# Fitting a minibinder to Replication factor A protein 3

The surface our binder covers is a helix near the target's C-terminus, together with the loops at either end and the edge of some neighboring strands. It displays methionines, leucines and aromatic rings, with charged side chains around the border. The target is Replication factor A protein 3 from Prymnesiales, possibly just one domain of it. Every structure and effect we discuss is predicted; none comes from a measurement.

Here is the target: MSLPTARITAQHLQTGQFNGRLVRAVGKLVNEDGNIATLQLAGEGPTASIHCPGGTSEFSGMSGKGYYEIVGTLNHDGTIAQMQTVFMGENFDLNMYAEMVTLTHQFPDLF

And here is our 63-residue starting minibinder: SEEEEVLEEAIKLAENGDRAKLKELFSKASKKELAKYYIKLIDMNLNYELIFEVIHEVMKSKR

The binder meets the target with its third and fourth helices. Each round makes a swap or two in the best design so far.

## 1. I42F

In simulations of the complex, the I42F variant is predicted to bind less favorably than the starting design. The binder's Ile42, in helix 3, rests on the target's Met88 and Phe92. Phenylalanine keeps those, reaches Glu69 and Tyr97, and hydrogen-bonds through its backbone to the target's Arg24. But the binder's Tyr38 and Ile55 both lose the target's Met96, so the larger ring may disturb the packing nearby. We keep isoleucine.

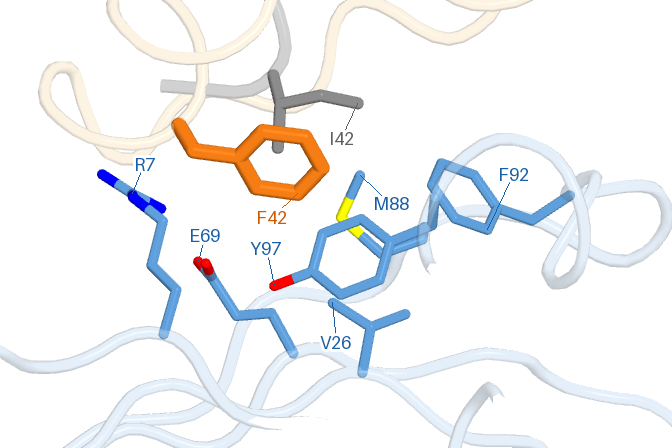
I42F near the target's Met88, Phe92 and Tyr97, with the old side chain gray, the new one orange and target residues blue. Each close-up shows one of several predicted models, with close polar atoms joined by dashes; the discussion ignores those that don't recur across predictions.

## 2. F52R

Against the target, the F52R form is predicted to perform on a par with the starting design. This helix 4 position only grazes the target's Met96, with either side chain. There seems to be little contact to lose, and we leave the swap behind.

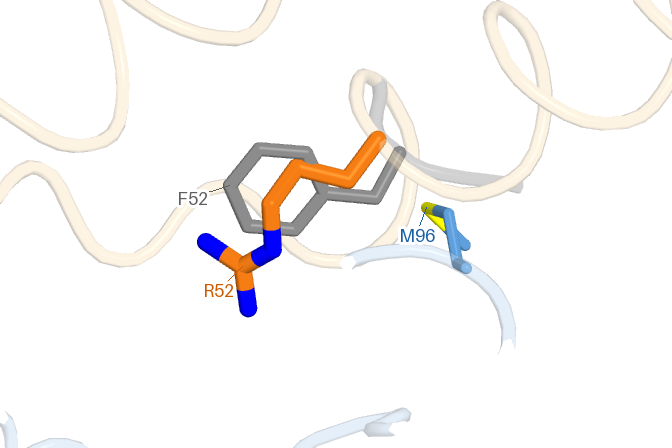
F52R beside the target's Met96.

## 3. K32R

K32R: no real change in predicted binding. In helix 3, lysine and arginine both lay their long stems against the target's Phe107 and Leu110. Arginine adds a salt bridge to the target's Asp109, but exposed charge pairs compete with water, which may be why it earns so little. Lysine stays.

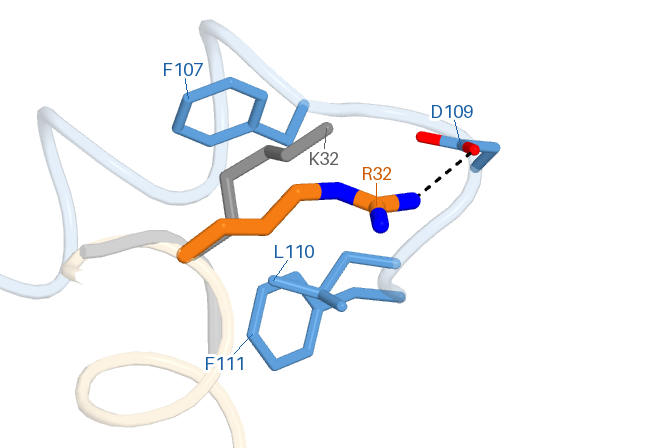
K32R with the target's Phe107, Asp109 and Leu110.

## 4. Y38W and I39E

With Y38W and I39E, the modelled binder holds the target about as firmly. Both sit in helix 3. Tyr38 covers the target's Met96, Tyr97 and Met100; tryptophan trades Met96 for Arg7 and Thr104. Glu39 turns isoleucine's packing against the target's Arg7 into a salt bridge and touches Phe111. The pose shifts, and the binder's Ala35, Lys36 and Ile42 lose contacts. Gains and losses may cancel, and we keep neither swap.

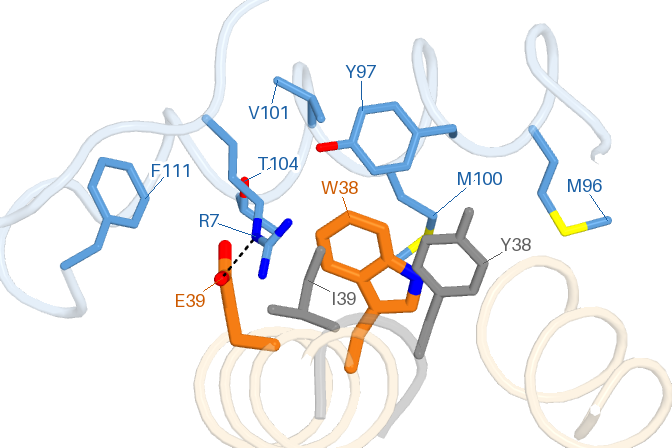
Y38W and I39E among the target's Arg7, Met96, Tyr97, Met100 and Phe111.

## 5. M59V

In simulations, the M59V variant is predicted to bind more favorably than the best design so far. Met59, in helix 4, lies against the target's Met100; valine touches both Met100 and Leu103. Contacts also rearrange elsewhere, with the binder's Lys31 reaching the target's Leu103 and Lys32 pairing with Asp109. A shorter, less flexible hydrophobic side chain plausibly lets the helices settle together better. We carry Val59 forward.

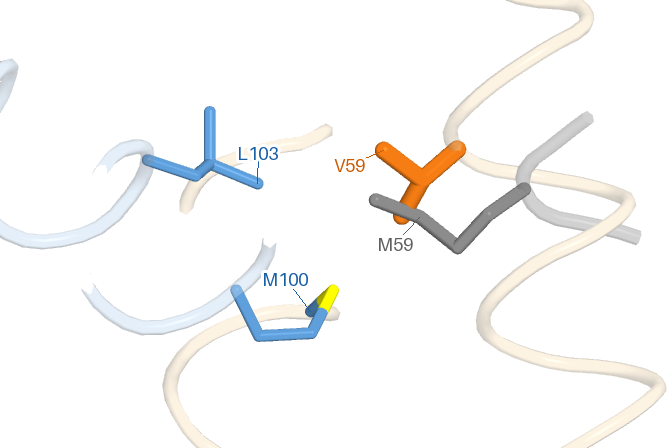
M59V against the target's Met100 and Leu103.

## 6. K36R and Y38R

The form carrying K36R and Y38R is predicted to perform far worse than the best design so far. Beforehand, these helix 3 positions touch the target's Leu110 and its Met96, Tyr97 and Met100 patch, respectively. Afterward, the binder cannot be placed reliably. Putting a charge where Tyr38 covers hydrophobic surface is the likelier culprit, though we cannot separate the swaps. Both go.

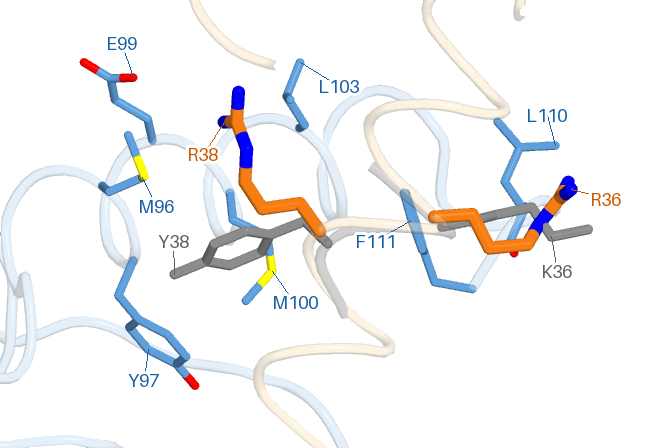
K36R and Y38R with the target's Met96, Tyr97, Met100 and Leu110.

## 7. D43F

D43F: a much worse binder, by prediction. Asp43, in helix 3, forms a salt bridge with the target's Arg7, although it also sits near the like-charged Glu69. Phenylalanine merely brushes the target's Arg7 and Arg24. We apparently give up a useful charge pair and get almost no packing in return, so aspartate stays.

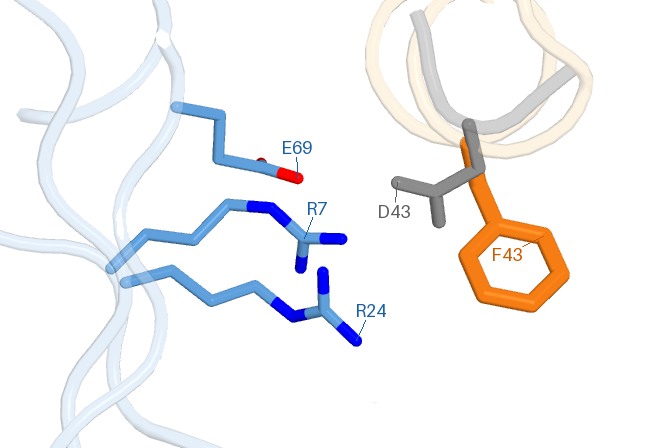
D43F near the target's Arg7, Arg24 and Glu69.

## 8. I42L

With I42L, the binder is expected to hold the target less firmly. Ile42 currently touches the target's Phe92. Leucine adds Arg7 and Tyr97, while the binder's Ile39 loses the target's Phe111. These side chains are the same size but branch differently, suggesting that shape matters here. We stay with isoleucine.

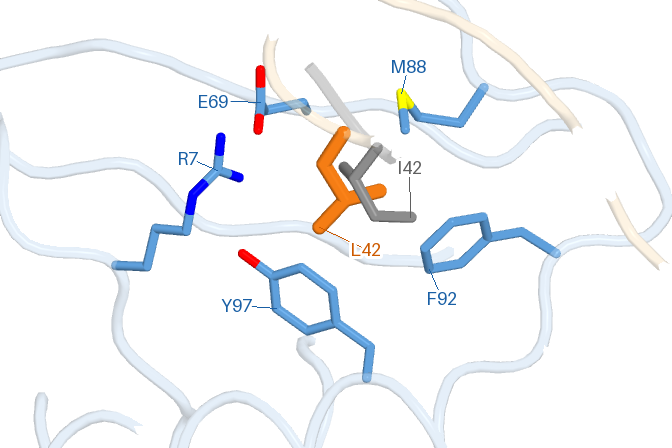
I42L among the target's Arg7, Phe92 and Tyr97.

## 9. L34P and E53M

In simulations, the variant with L34P and E53M is predicted to bind far less favorably than the best design so far. The binder's Leu34 only skims the target's Met100, and Glu53 its Met96, yet the variant has no trustworthy bound position. Proline lacks the backbone hydrogen a helix needs, so it may disrupt helix 3, although the helix 4 swap could contribute. We discard both.

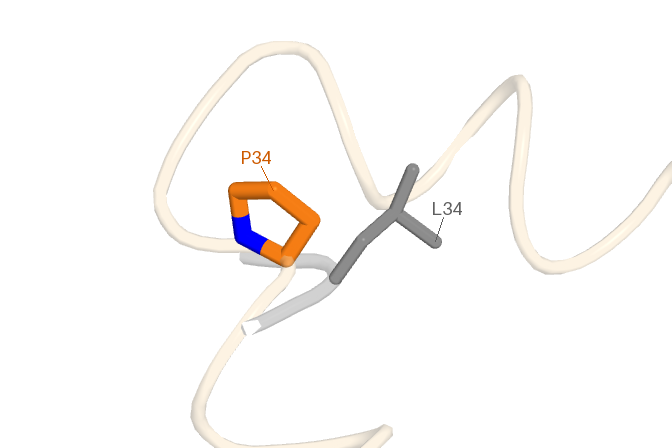
L34P, with the variant laid onto the earlier design's pose and no target residue close enough to draw.

## 10. K31Y

Against the target, the K31Y form is expected to perform worse than the best design so far. Lys31, in helix 3, touches the target's Leu103. Tyrosine keeps that contact, packs against Glu99 and Met100, and hydrogen-bonds to Glu99. The binder's Lys32 loses its salt bridge to the target's Asp109, but the contacts do not clearly explain the decline. We drop the swap.

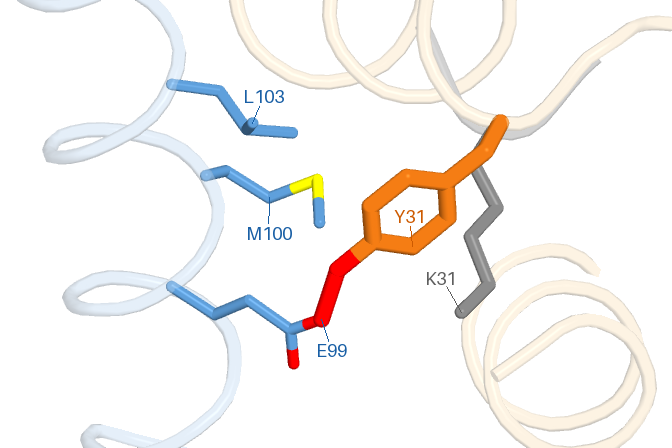
K31Y with the target's Glu99, Met100 and Leu103, the old binder laid onto the new pose.

## 11. A35L

A35L: a better predicted binder. Ala35, in helix 3, offers only a methyl group to the target's Leu103. Leucine reaches Met100, Leu103, Thr104 and Phe107, apparently filling hydrophobic space that alanine leaves open. The binder's Asn47 also gains a hydrogen bond to the backbone of the target's Asn91. Leu35 joins Val59 in the best design so far.

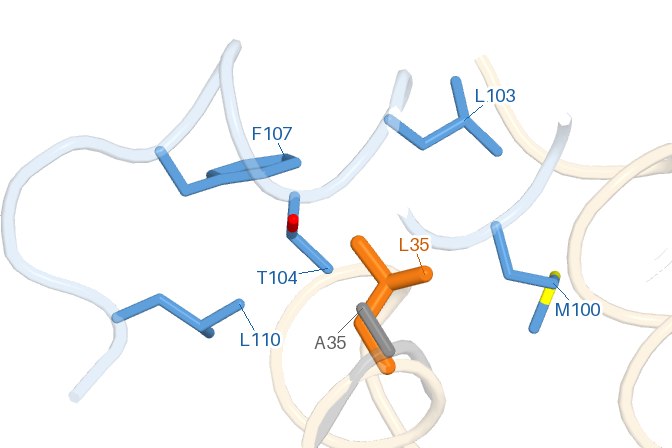
A35L among the target's Met100, Leu103, Thr104 and Phe107.

## 12. E53L and H56K

With E53L and H56K, the modelled binder holds the target roughly as firmly. In helix 4, position 53 goes from grazing the target's Met96 to having no lasting contact. Lys56 keeps histidine's packing against Met96 but loses its hydrogen bond to the target's Glu99. New contacts from the binder's Leu35 and Lys36 to the target's Phe111 may compensate. Neither swap is kept.

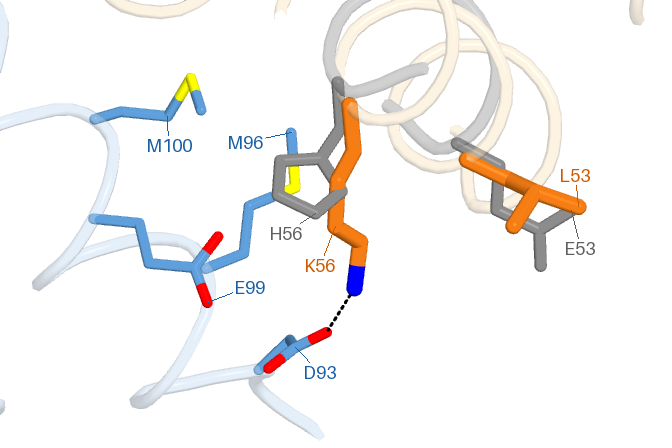
E53L and H56K near the target's Met96 and Glu99.

## 13. I42L with Leu35 in place

In simulations, the I42L variant is again predicted to bind less favorably than the best design so far. Leucine adds the target's Tyr97 to the existing Phe92 contact. However, the binder's loop residues Asn45 and Asn47 lose their hydrogen bonds to the target's backbone at Phe87 and Asn91. Isoleucine's shape may let that loop sit properly, and we retain it.

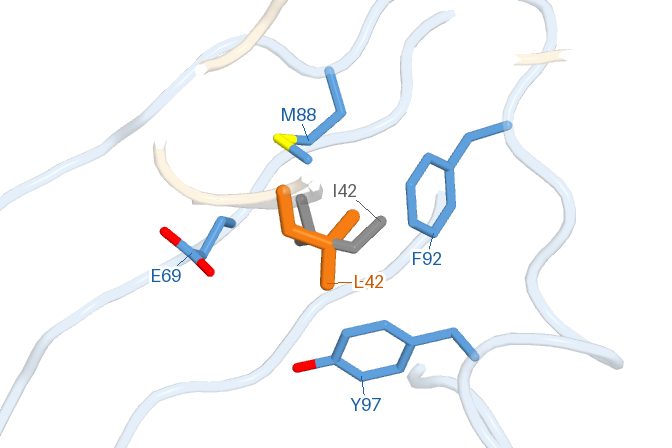
I42L with the target's Met88, Phe92 and Tyr97.

## 14. K31I and H56Y

The form with K31I and H56Y is predicted to perform better than the best design so far. In helix 3, Ile31 touches the target's Phe107 as lysine does, but without a charge. In helix 4, Tyr56 preserves histidine's Met96 contact and Glu99 hydrogen bond, and also packs against Glu99. The binder's Ile42 regains the target's Met88. Either swap could account for the gain, and we carry both forward.

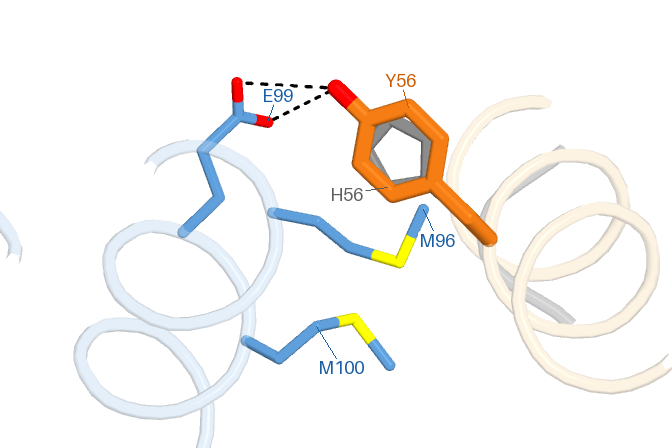
H56Y against the target's Met96, Glu99 and Met100.

## 15. K32L

K32L: essentially no change in computed binding. Leucine keeps lysine's contacts with the target's Phe107 and Leu110 and adds Phe111. Meanwhile, the binder's Ile31 loses Phe107, and its Lys36 moves from Leu110 to Phe111. With lysine, arginine and leucine all tolerated, a nonpolar stem may be enough here. We keep lysine.

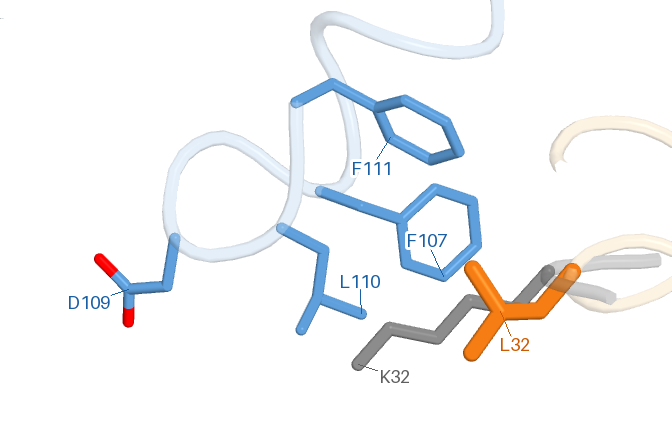
K32L beside the target's Phe107, Leu110 and Phe111.

## 16. F52M

With F52M, the binder is predicted to hold the target about as firmly. Methionine, like phenylalanine, hardly reaches the target's Met96, and contacts elsewhere are both gained and lost. This agrees with the arginine result: position 52 seems peripheral. Phenylalanine remains.

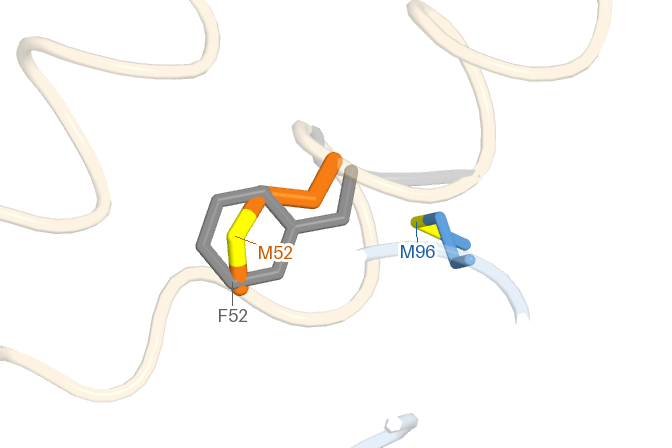
F52M near the target's Met96.

## 17. Y38N and F52W

In simulations, the variant with Y38N and F52W is expected to bind far less favorably than the best design so far, and no dependable pose emerges. Small, polar asparagine replaces the ring covering the target's Met96, Tyr97 and Met100, while tryptophan enlarges a side chain that only grazes Met96. Position 52 has tolerated other swaps, so we suspect the loss of Tyr38, though tryptophan's bulk could also matter. Both are dropped.

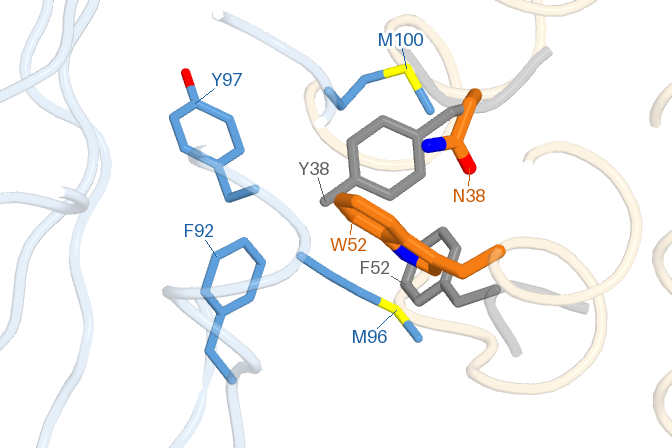
Y38N and F52W with the target's Phe92, Met96, Tyr97 and Met100.

## 18. N47K

Against the target, the N47K form is expected to perform on a par with the best design so far. The binder's loop gives up its hydrogen bond to the backbone of the target's Asn91, and lysine only brushes Met88 and Phe92. That bond seems dispensable on its own. We leave asparagine in place.

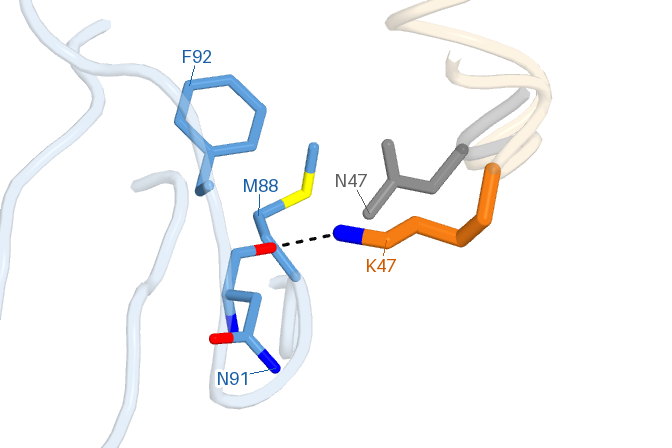
N47K near the target's Met88, Asn91 and Phe92.

## What this target wants

The best design overall comes from round 14 and carries K31I, A35L, H56Y and M59V. Its predicted binding is far better than the starting design's, and its interface is modelled with confidence.

Here is its sequence: SEEEEVLEEAIKLAENGDRAKLKELFSKASIKELLKYYIKLIDMNLNYELIFEVIYEVVKSKR

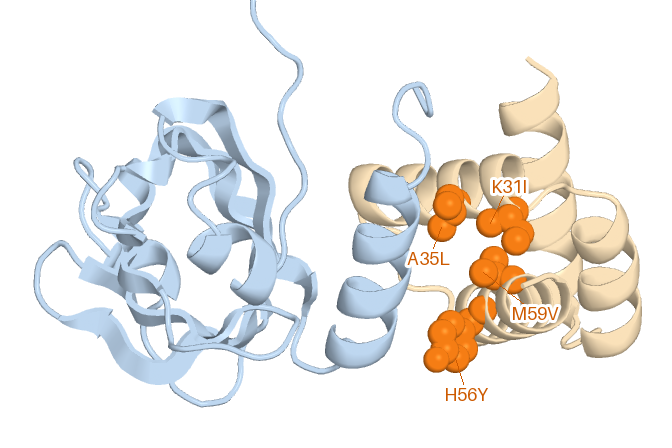
The final complex, with the target pale blue, the binder pale orange and the side chains that differ from the start as orange spheres.

The predictions favor hydrophobic coverage of the target's helix, from Met96 through Leu103 and on to Phe107. On the binder, that means leucine at 35, a compact valine at 59 and an aromatic ring at 38. Isoleucine at 31 and tyrosine at 56 are favored as a pair, the tyrosine hydrogen-bonding to the target's Glu99.

Beside that patch, the models favor the binder's Ile42 against the target's Met88 and Phe92, and an acidic side chain at 43 facing the target's Arg7. Binder positions 32, 47 and 52 appear more forgiving.

The predictions argue against leucine or phenylalanine at 42, tyrosine at 31 and phenylalanine at 43. Less certainly, since these come from paired swaps, they warn against arginine or asparagine at 38 and proline within helix 3. Extra contacts alone do not ensure better predicted binding; what seems to count is a side chain that fits its space while leaving its neighbors well seated.